# A minibinder on the surface of a Vibrio protein-tyrosine-phosphatase

The surface this minibinder covers on a Vibrio protein-tyrosine-phosphatase is assembled from distant parts of the chain. The amino terminus, a strand and neighboring helices bring aromatic and aliphatic side chains together, bordered by polar and basic ones. The 68-residue binder meets them mainly with its second and third helices and the segment between them. All structures and binding outcomes described here are computed, and none is measured.

Target sequence: MFNRILVVCSGNICRSPLAKILFEKHLPSKQVDSAGLYVASNQLTNRCAHPSAIQVANTVQLDLSNHRAKQISPDLVEASDLILVMSHQHAEEIHLSVKGARSKTLLIGQWLGIGEIEDPICGDAVKFAECFATLEKCVLSWKKRIEVN

Starting binder sequence: QLVSAEEILAALDRAAAQVEMSPSDRQFFRMLRYIFKADPEQTFPREELEYLMRNFSPEFFEAFMRHV

A model of the two together, with the target as the first chain:
Amino acid sequence: MFNRILVVCSGNICRSPLAKILFEKHLPSKQVDSAGLYVASNQLTNRCAHPSAIQVANTVQLDLSNHRAKQISPDLVEASDLILVMSHQHAEEIHLSVKGARSKTLLIGQWLGIGEIEDPICGDAVKFAECFATLEKCVLSWKKRIEVN
Amino acid sequence: QLVSAEEILAALDRAAAQVEMSPSDRQFFRMLRYIFKADPEQTFPREELEYLMRNFSPEFFEAFMRHV
């Protein structure tokens, strides 16, 4: 049922690339992709992940160096079974922009009661490590629910 | 107020008996039933549940909230 997962944040350079590789680590049988809501408008198309995101992933031998930021699109939404967003605001933006996305969009933090995964982009290495640890807890909460389908 | 996944499943089924679901509502209904069956004893704050259920059409949302 949940074979194709799309993780979405604003810029697709910090949170959603980290969430994507964590899903790939913990749920290797799933097809996981990532995108951003404000990639084109912030001129981030094809940018690498944030250096601090690459660095924190490297601490656990996860390689983000090949990540390239991309804008969410109707084709990406249609190709996914489950869309995971970082905040209620992200969920509302997707709902307004793509018909039918609402029925497959949930918070990545839904089962932990986390309403928002804060963007670490303006923070230091500690903020990125905290974001990464929180995202991993979220991924594990989803693994518990979707691994066997 | 906390609501258990088991209570949520019961409310979903009761709302489905009262309201004819659109194709979109039926897809979301099936997704939520699958997910909540994974841990029936887990509890959720009512406010987070309400926010989640607003993904349904207004008619189904209102029917669900009457039963939770």

Each trial mutates the binder and is compared with the running best, which at first is the starting design.

## Helices 2 and 3 and the segment between them

Trial 1 makes M31->Y, and predicted binding is essentially unchanged. In helix 2, methionine lies against target F2, K104 and L106. Tyrosine keeps the first two, gives up L106, reaches target M1 and D81, and hydrogen bonds to the D81 backbone. The gains and losses appear to cancel, and methionine stays.

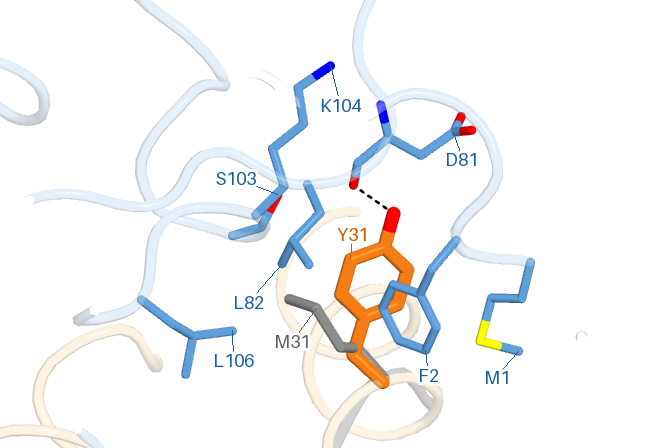
M31->Y near target M1, F2, D81, K104 and L106, with the old side chain gray, the new one orange and target residues blue. Only one of the repeated predictions is pictured each time, with dashes for its possible hydrogen bonds; the description keeps to bonds found in a majority of the models.

In trial 2, L32->P is expected to hurt. The leucine only grazes target L106, yet the proline variant cannot be placed reliably on the target. Proline lacks the amide hydrogen that a helix needs, so the likely cause is distortion of helix 2, which also holds several interface residues.

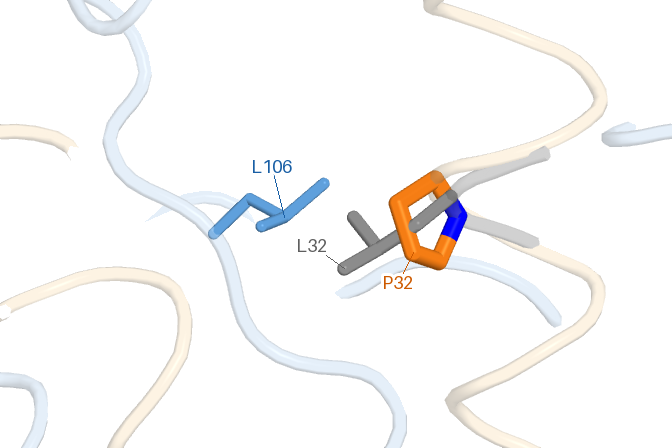
L32->P beside target L106.

Trial 3 combines L32->I, E48->D and Y51->W, leaving predicted binding about the same. In helix 3, tryptophan keeps the tyrosine's contact with target H88 and extends to A91 and L107. Isoleucine makes no lasting contact, aspartate only brushes target Q110, and binder Y34 loses its hydrogen bond to target N149. The set is not kept.

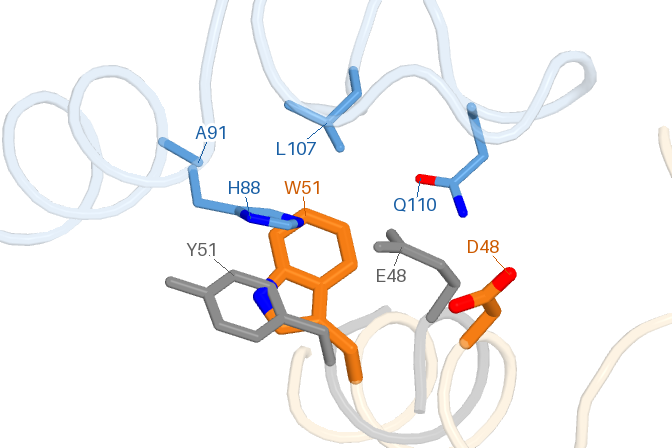
Y51->W and E48->D with target H88, A91, L107 and Q110.

With Q42->Y, trial 4 is about as likely to bind as the running best, by the model. Either side chain at this loop position hydrogen bonds to the backbone of target W111. Tyrosine also rests against W111 but gives up the glutamine's bond to target R145, apparently an even exchange. Glutamine stays.

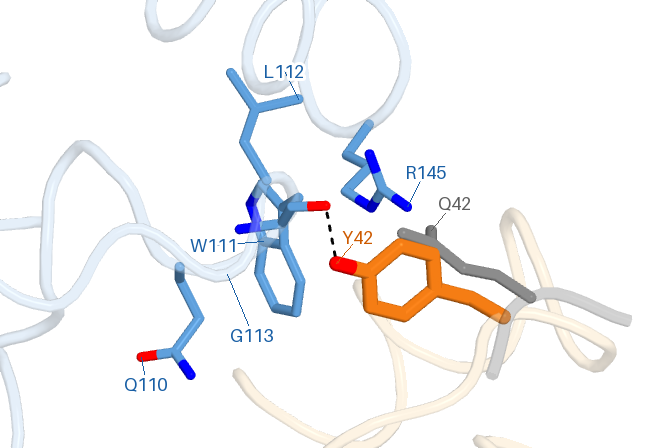
Q42->Y among target Q110, W111, G113 and R145.

Trial 5 introduces F28->H, R30->I and Q42->V, and predicted binding is reduced. Beforehand, binder F28 sits on target S103 and L106, binder R30 skims target M1, and binder Q42 supplies hydrogen bonds. The variant has no dependable placement. A more polar ring at 28 or valine's nonpolar side chain at 42 could contribute, but their effects cannot be separated.

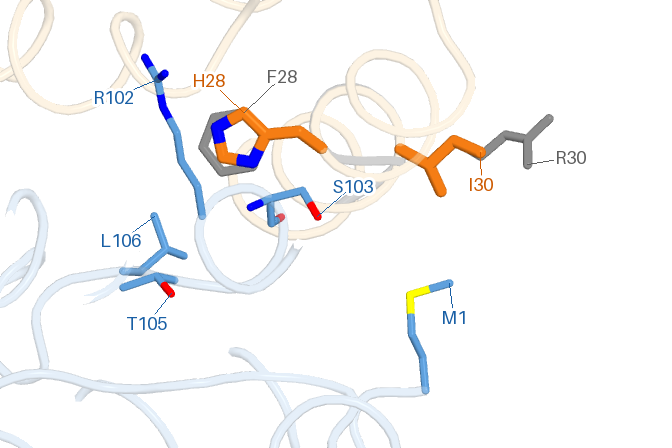
F28->H and R30->I with target M1, S103 and L106.

Trial 6 makes F44->L, and predicted binding is improved. In the strand between the helices, phenylalanine presses on target W111, whereas leucine only brushes target Q110. Elsewhere, binder D39 gains a salt bridge with target R145, and binder M31 reaches target L82. Removing the ring may let neighboring residues settle more favorably. This variant becomes the running best.

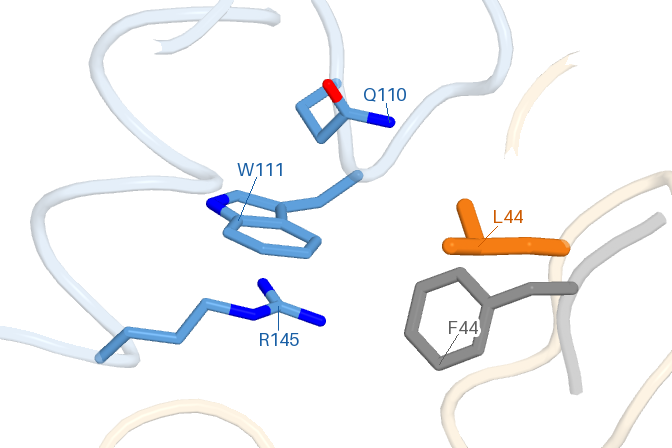
F44->L near target Q110, W111 and R145.

## The surface around target H88, R102 and L106

In trial 7, E48->K, R54->E and S57->E together are expected to hurt. Binder E48 hydrogen bonds to target H88 in the running best, while lysine makes only glancing contact with target G113. Binder E54 forms a backbone hydrogen bond with target R102, and position 57 still has no stable contact. Binder Y51 gains a bond to target H88, but binder N55 loses one to the target T105 backbone.

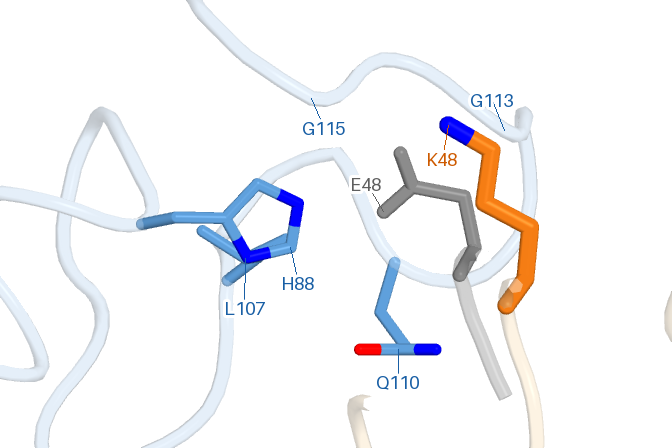
E48->K with target H88, Q110 and G113.

F28->D, in trial 8, makes the design far less likely to bind, by the model. The phenyl ring had covered target S103 and L106, and with aspartate no convincing complex emerges. Burying a small carboxylate beside leucine would shed water without supplying a charged partner, which plausibly explains the loss.

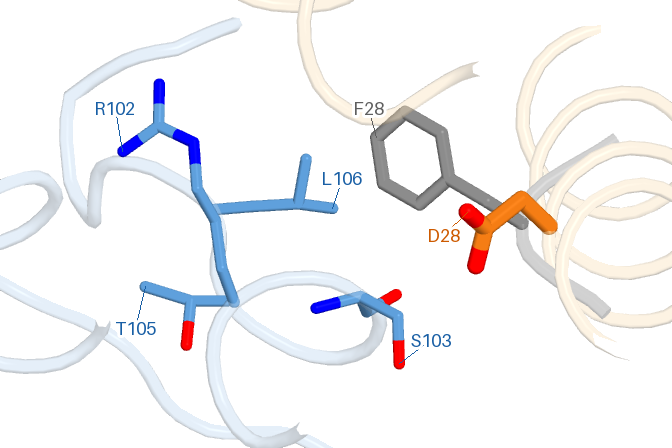
F28->D beside target R102, S103, T105 and L106.

Trial 9 joins F28->S, F36->Y and F56->Y, and predicted binding is greatly reduced. Binder F28 had rested on target S103 and L106, binder F36 on target W111, and binder F56 lightly on target R102. The variant's position is uncertain. Loss of the ring at 28 is a reasonable suspect given trial 8, although the new tyrosine hydroxyls may also matter.

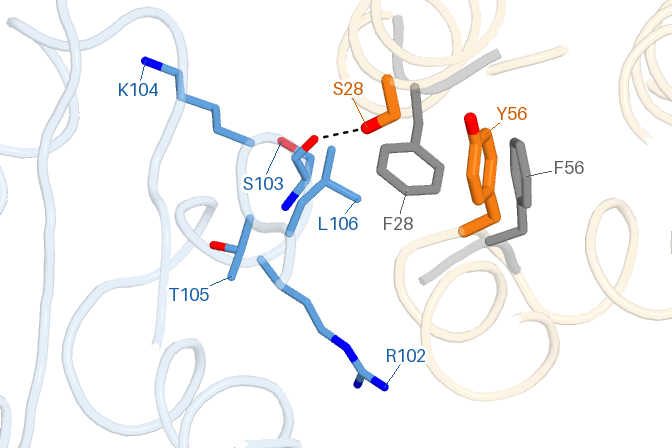
F28->S and F56->Y along target residues R102 to L106.

Trial 10 takes E48->K alone, and it is expected to hurt greatly. Lysine contacts target G113 and bonds to its backbone, but the glutamate's bond to target H88 disappears, as does that from binder N55 to the target T105 backbone. Reversing the charge may shift how helix 3 sits. The milder result of trial 7 suggests that the glutamates added there partly compensate.

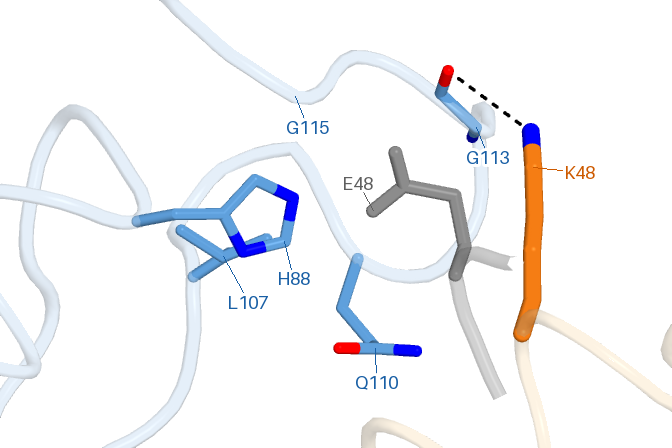
E48->K among target H88, L107, Q110, G113 and G115.

## The aromatic patch and its surroundings

Trial 11 makes I35->L, and predicted binding is greatly improved. Both isomers reach from helix 2 to target F2, W111 and W142. Leucine gives up contact with target R145, whose backbone now hydrogen bonds to binder Y34. Leucine branches farther from the main chain and generally favors helices, so better fit or a steadier helix may explain a gain that the contacts alone do not. L35 joins L44 in the running best.

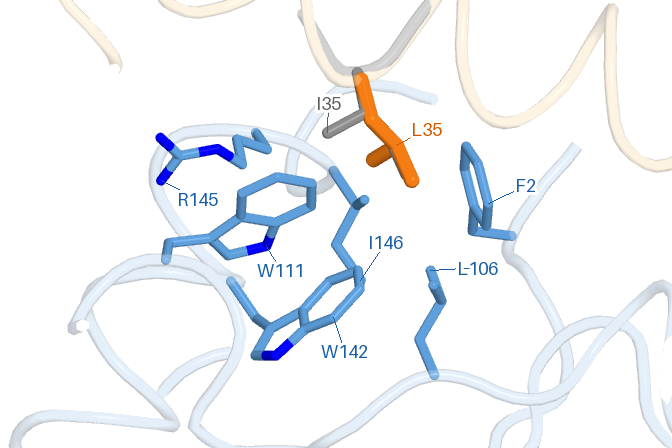
I35->L with target F2, W111, W142 and R145.

Carrying F28->L, L35->P and N55->I, trial 12 is far less likely to bind, by the model. The original residues engage target L106, the aromatic patch and target R102, respectively, and no reliable arrangement is found for their replacements. Proline within helix 2 is a likely culprit, as in trial 2, but it is not isolated here.

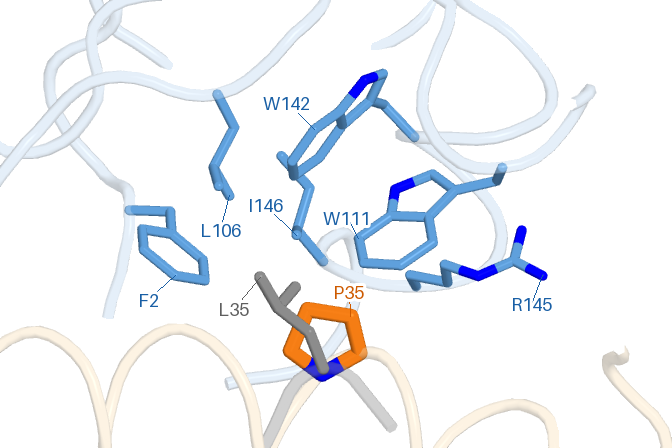
L35->P facing target F2, W111 and W142.

In trial 13, Y51->R leaves predicted binding essentially unchanged. Arginine lies against target H88 as tyrosine does, suggesting that this contact does not require an aromatic ring. The running best keeps tyrosine.

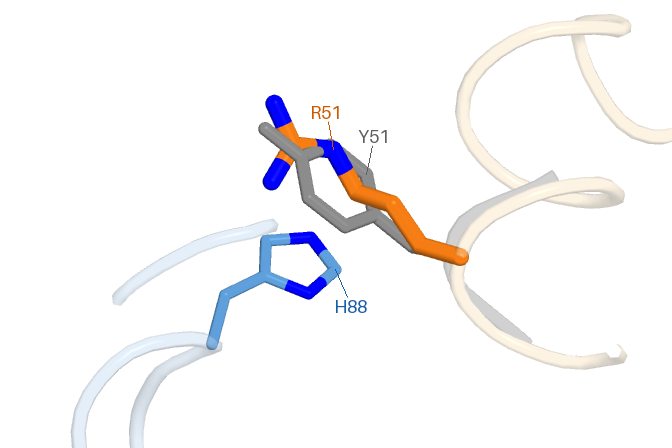
Y51->R beside target H88.

Trial 14 brings S24->N, L35->R and E48->W, a combination expected to hurt severely. Binder S24 had only grazed target S103, while binder L35 occupied the aromatic patch and binder E48 bonded to target H88. The new contacts cannot be assigned with confidence. Burying arginine's charge in a nonpolar site is probably costly, though the other mutations may share the blame.

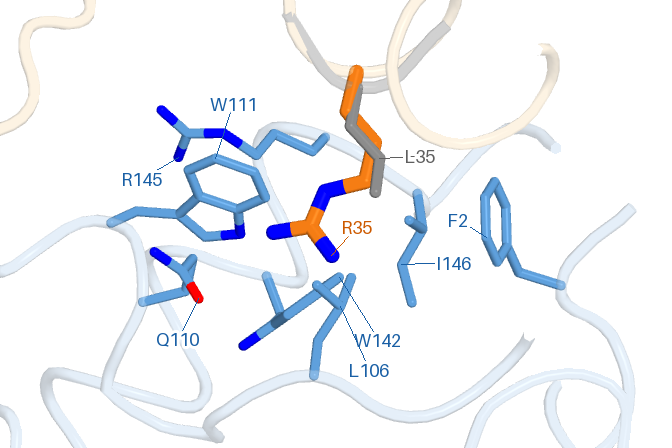
L35->R, laid onto the earlier design's pose, with target F2, W111 and W142.

With L35->F, Y51->N and N55->Y in trial 15, predicted binding is reduced. Phenylalanine keeps the aromatic contacts and adds target L82, L106 and R145, while asparagine still meets target H88. Tyrosine lies on target A91 and retains only a backbone hydrogen bond with target R102. Binder Y34 loses its bond to the target R145 backbone, and binder L52 leaves target L106. The larger side chains may gain their contacts by displacing their neighbors.

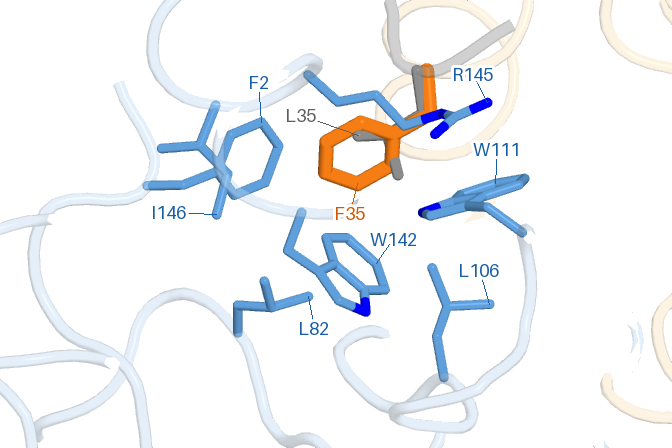
L35->F among target F2, L82, L106, W111, W142 and R145.

## The edges of the interface

Trial 16 combines M31->I, Y34->A and Y51->R, and the design is more likely to bind, by the model. Isoleucine keeps target F2 and K104 but loses L106. Alanine still meets target M1 and F2, without the tyrosine's contacts to target N149 and R145, and arginine stays on target H88. Hydrogen bonds also vanish elsewhere, including that from binder E48 to target H88, so the contacts do not explain the gain. Y51->R was neutral alone, which points tentatively to the helix 2 pair. All three mutations enter the running best.

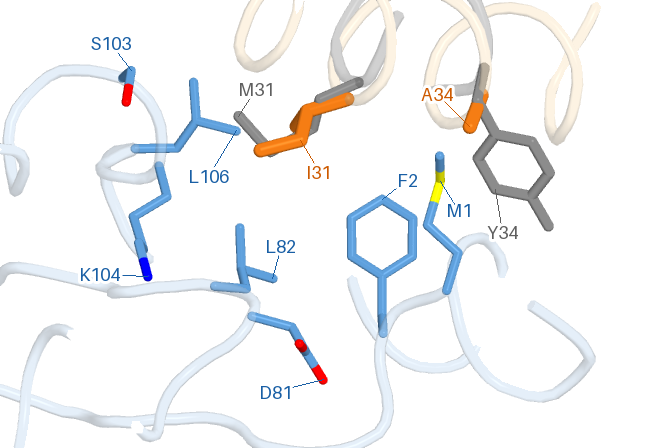
M31->I and Y34->A near target M1, F2, K104 and L106.

After R51->Q in trial 17, predicted binding is about the same. Glutamine preserves the contact with target H88 and adds a hydrogen bond to it. Such a bond may earn little if it merely replaces one to water. Arginine is retained.

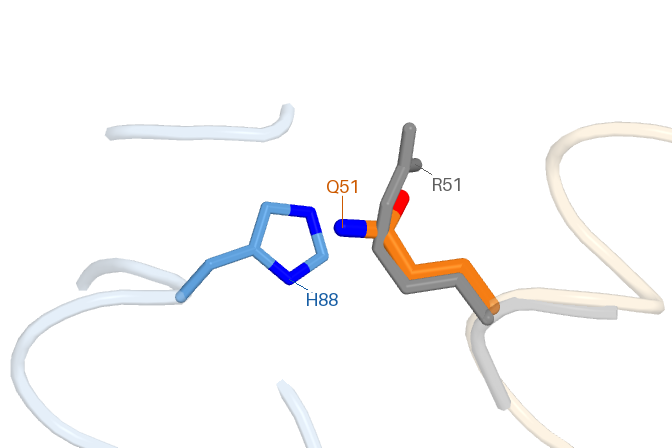
R51->Q beside target H88.

Trial 18 makes L44->M, which is expected neither to help nor to hurt appreciably. Where leucine skimmed target Q110, methionine reaches target W111. Binder E48 gains a hydrogen bond to target Q110 as binder L52 loses contact with it. Together with trial 6, this suggests that touching W111 from position 44 is dispensable and that a flexible chain suits it better than a ring. Leucine stays.

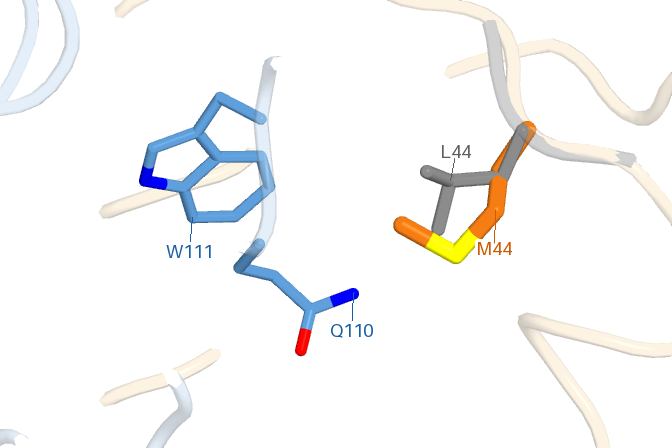
L44->M with target Q110 and W111.

Trial 19 introduces I31->G, A34->W and D39->Y, and predicted binding is sharply reduced. Glycine loses the isoleucine's hold on target F2 and K104, leaving faint contact with target M1 and F2. Tryptophan trades target F2 for N149. Tyrosine remains against target K144 and R145 but cannot form the aspartate's salt bridges. Lost packing, lost charge pairing and a helix loosened by glycine could all contribute.

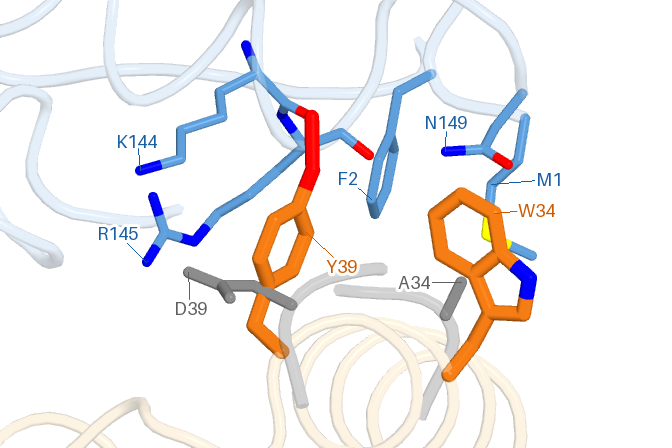
A34->W and D39->Y with target M1, F2, K144, R145 and N149.

## The whole interface

The overall best is the design from trial 16, carrying M31->I, Y34->A, I35->L, F44->L and Y51->R. By the model, it is far more likely to bind than the starting design, and its interface is predicted with confidence.

Final binder sequence: QLVSAEEILAALDRAAAQVEMSPSDRQFFRILRALFKADPEQTLPREELERLMRNFSPEFFEAFMRHV

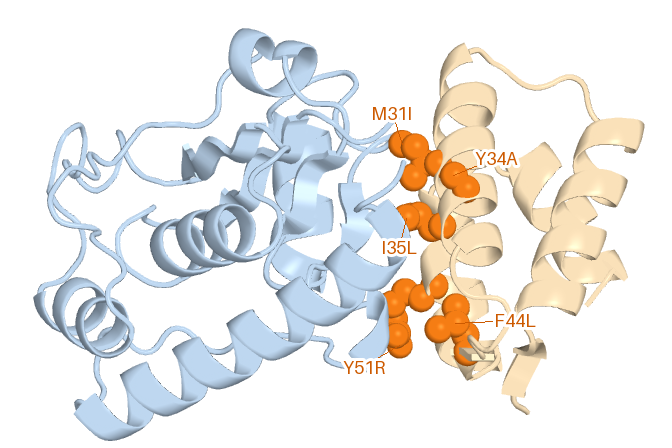
The final complex, with the target pale blue, the binder pale orange and the side chains that differ from the start as orange spheres.

The predictions favor an unbroken helix 2 presenting a well-fitted nonpolar face. The clearest preferences are leucine at binder position 35, against target F2, W111 and W142, and phenylalanine at 28, over target S103 and L106. Binder L32, F36 and L52 complete this nonpolar surface. Isoleucine at 31 and alanine at 34 are favored in combination, and position 44 does better with leucine or methionine than with phenylalanine.

Around this center, the favored design pairs binder D39 with target K144 and R145, and keeps polar binder Q27, Q42 and N55 beside target S103, R145 and R102, respectively, although no trial proves any of these essential. Glutamate is preferred to lysine at binder position 48, even though its bond to target H88 is dispensable, while position 51 accepts tyrosine, arginine or glutamine. The predictions argue against proline in helix 2, aspartate at 28 and, less certainly, charge or extra bulk at 35. They reward how the side chains fit together more than how much of the target each one touches.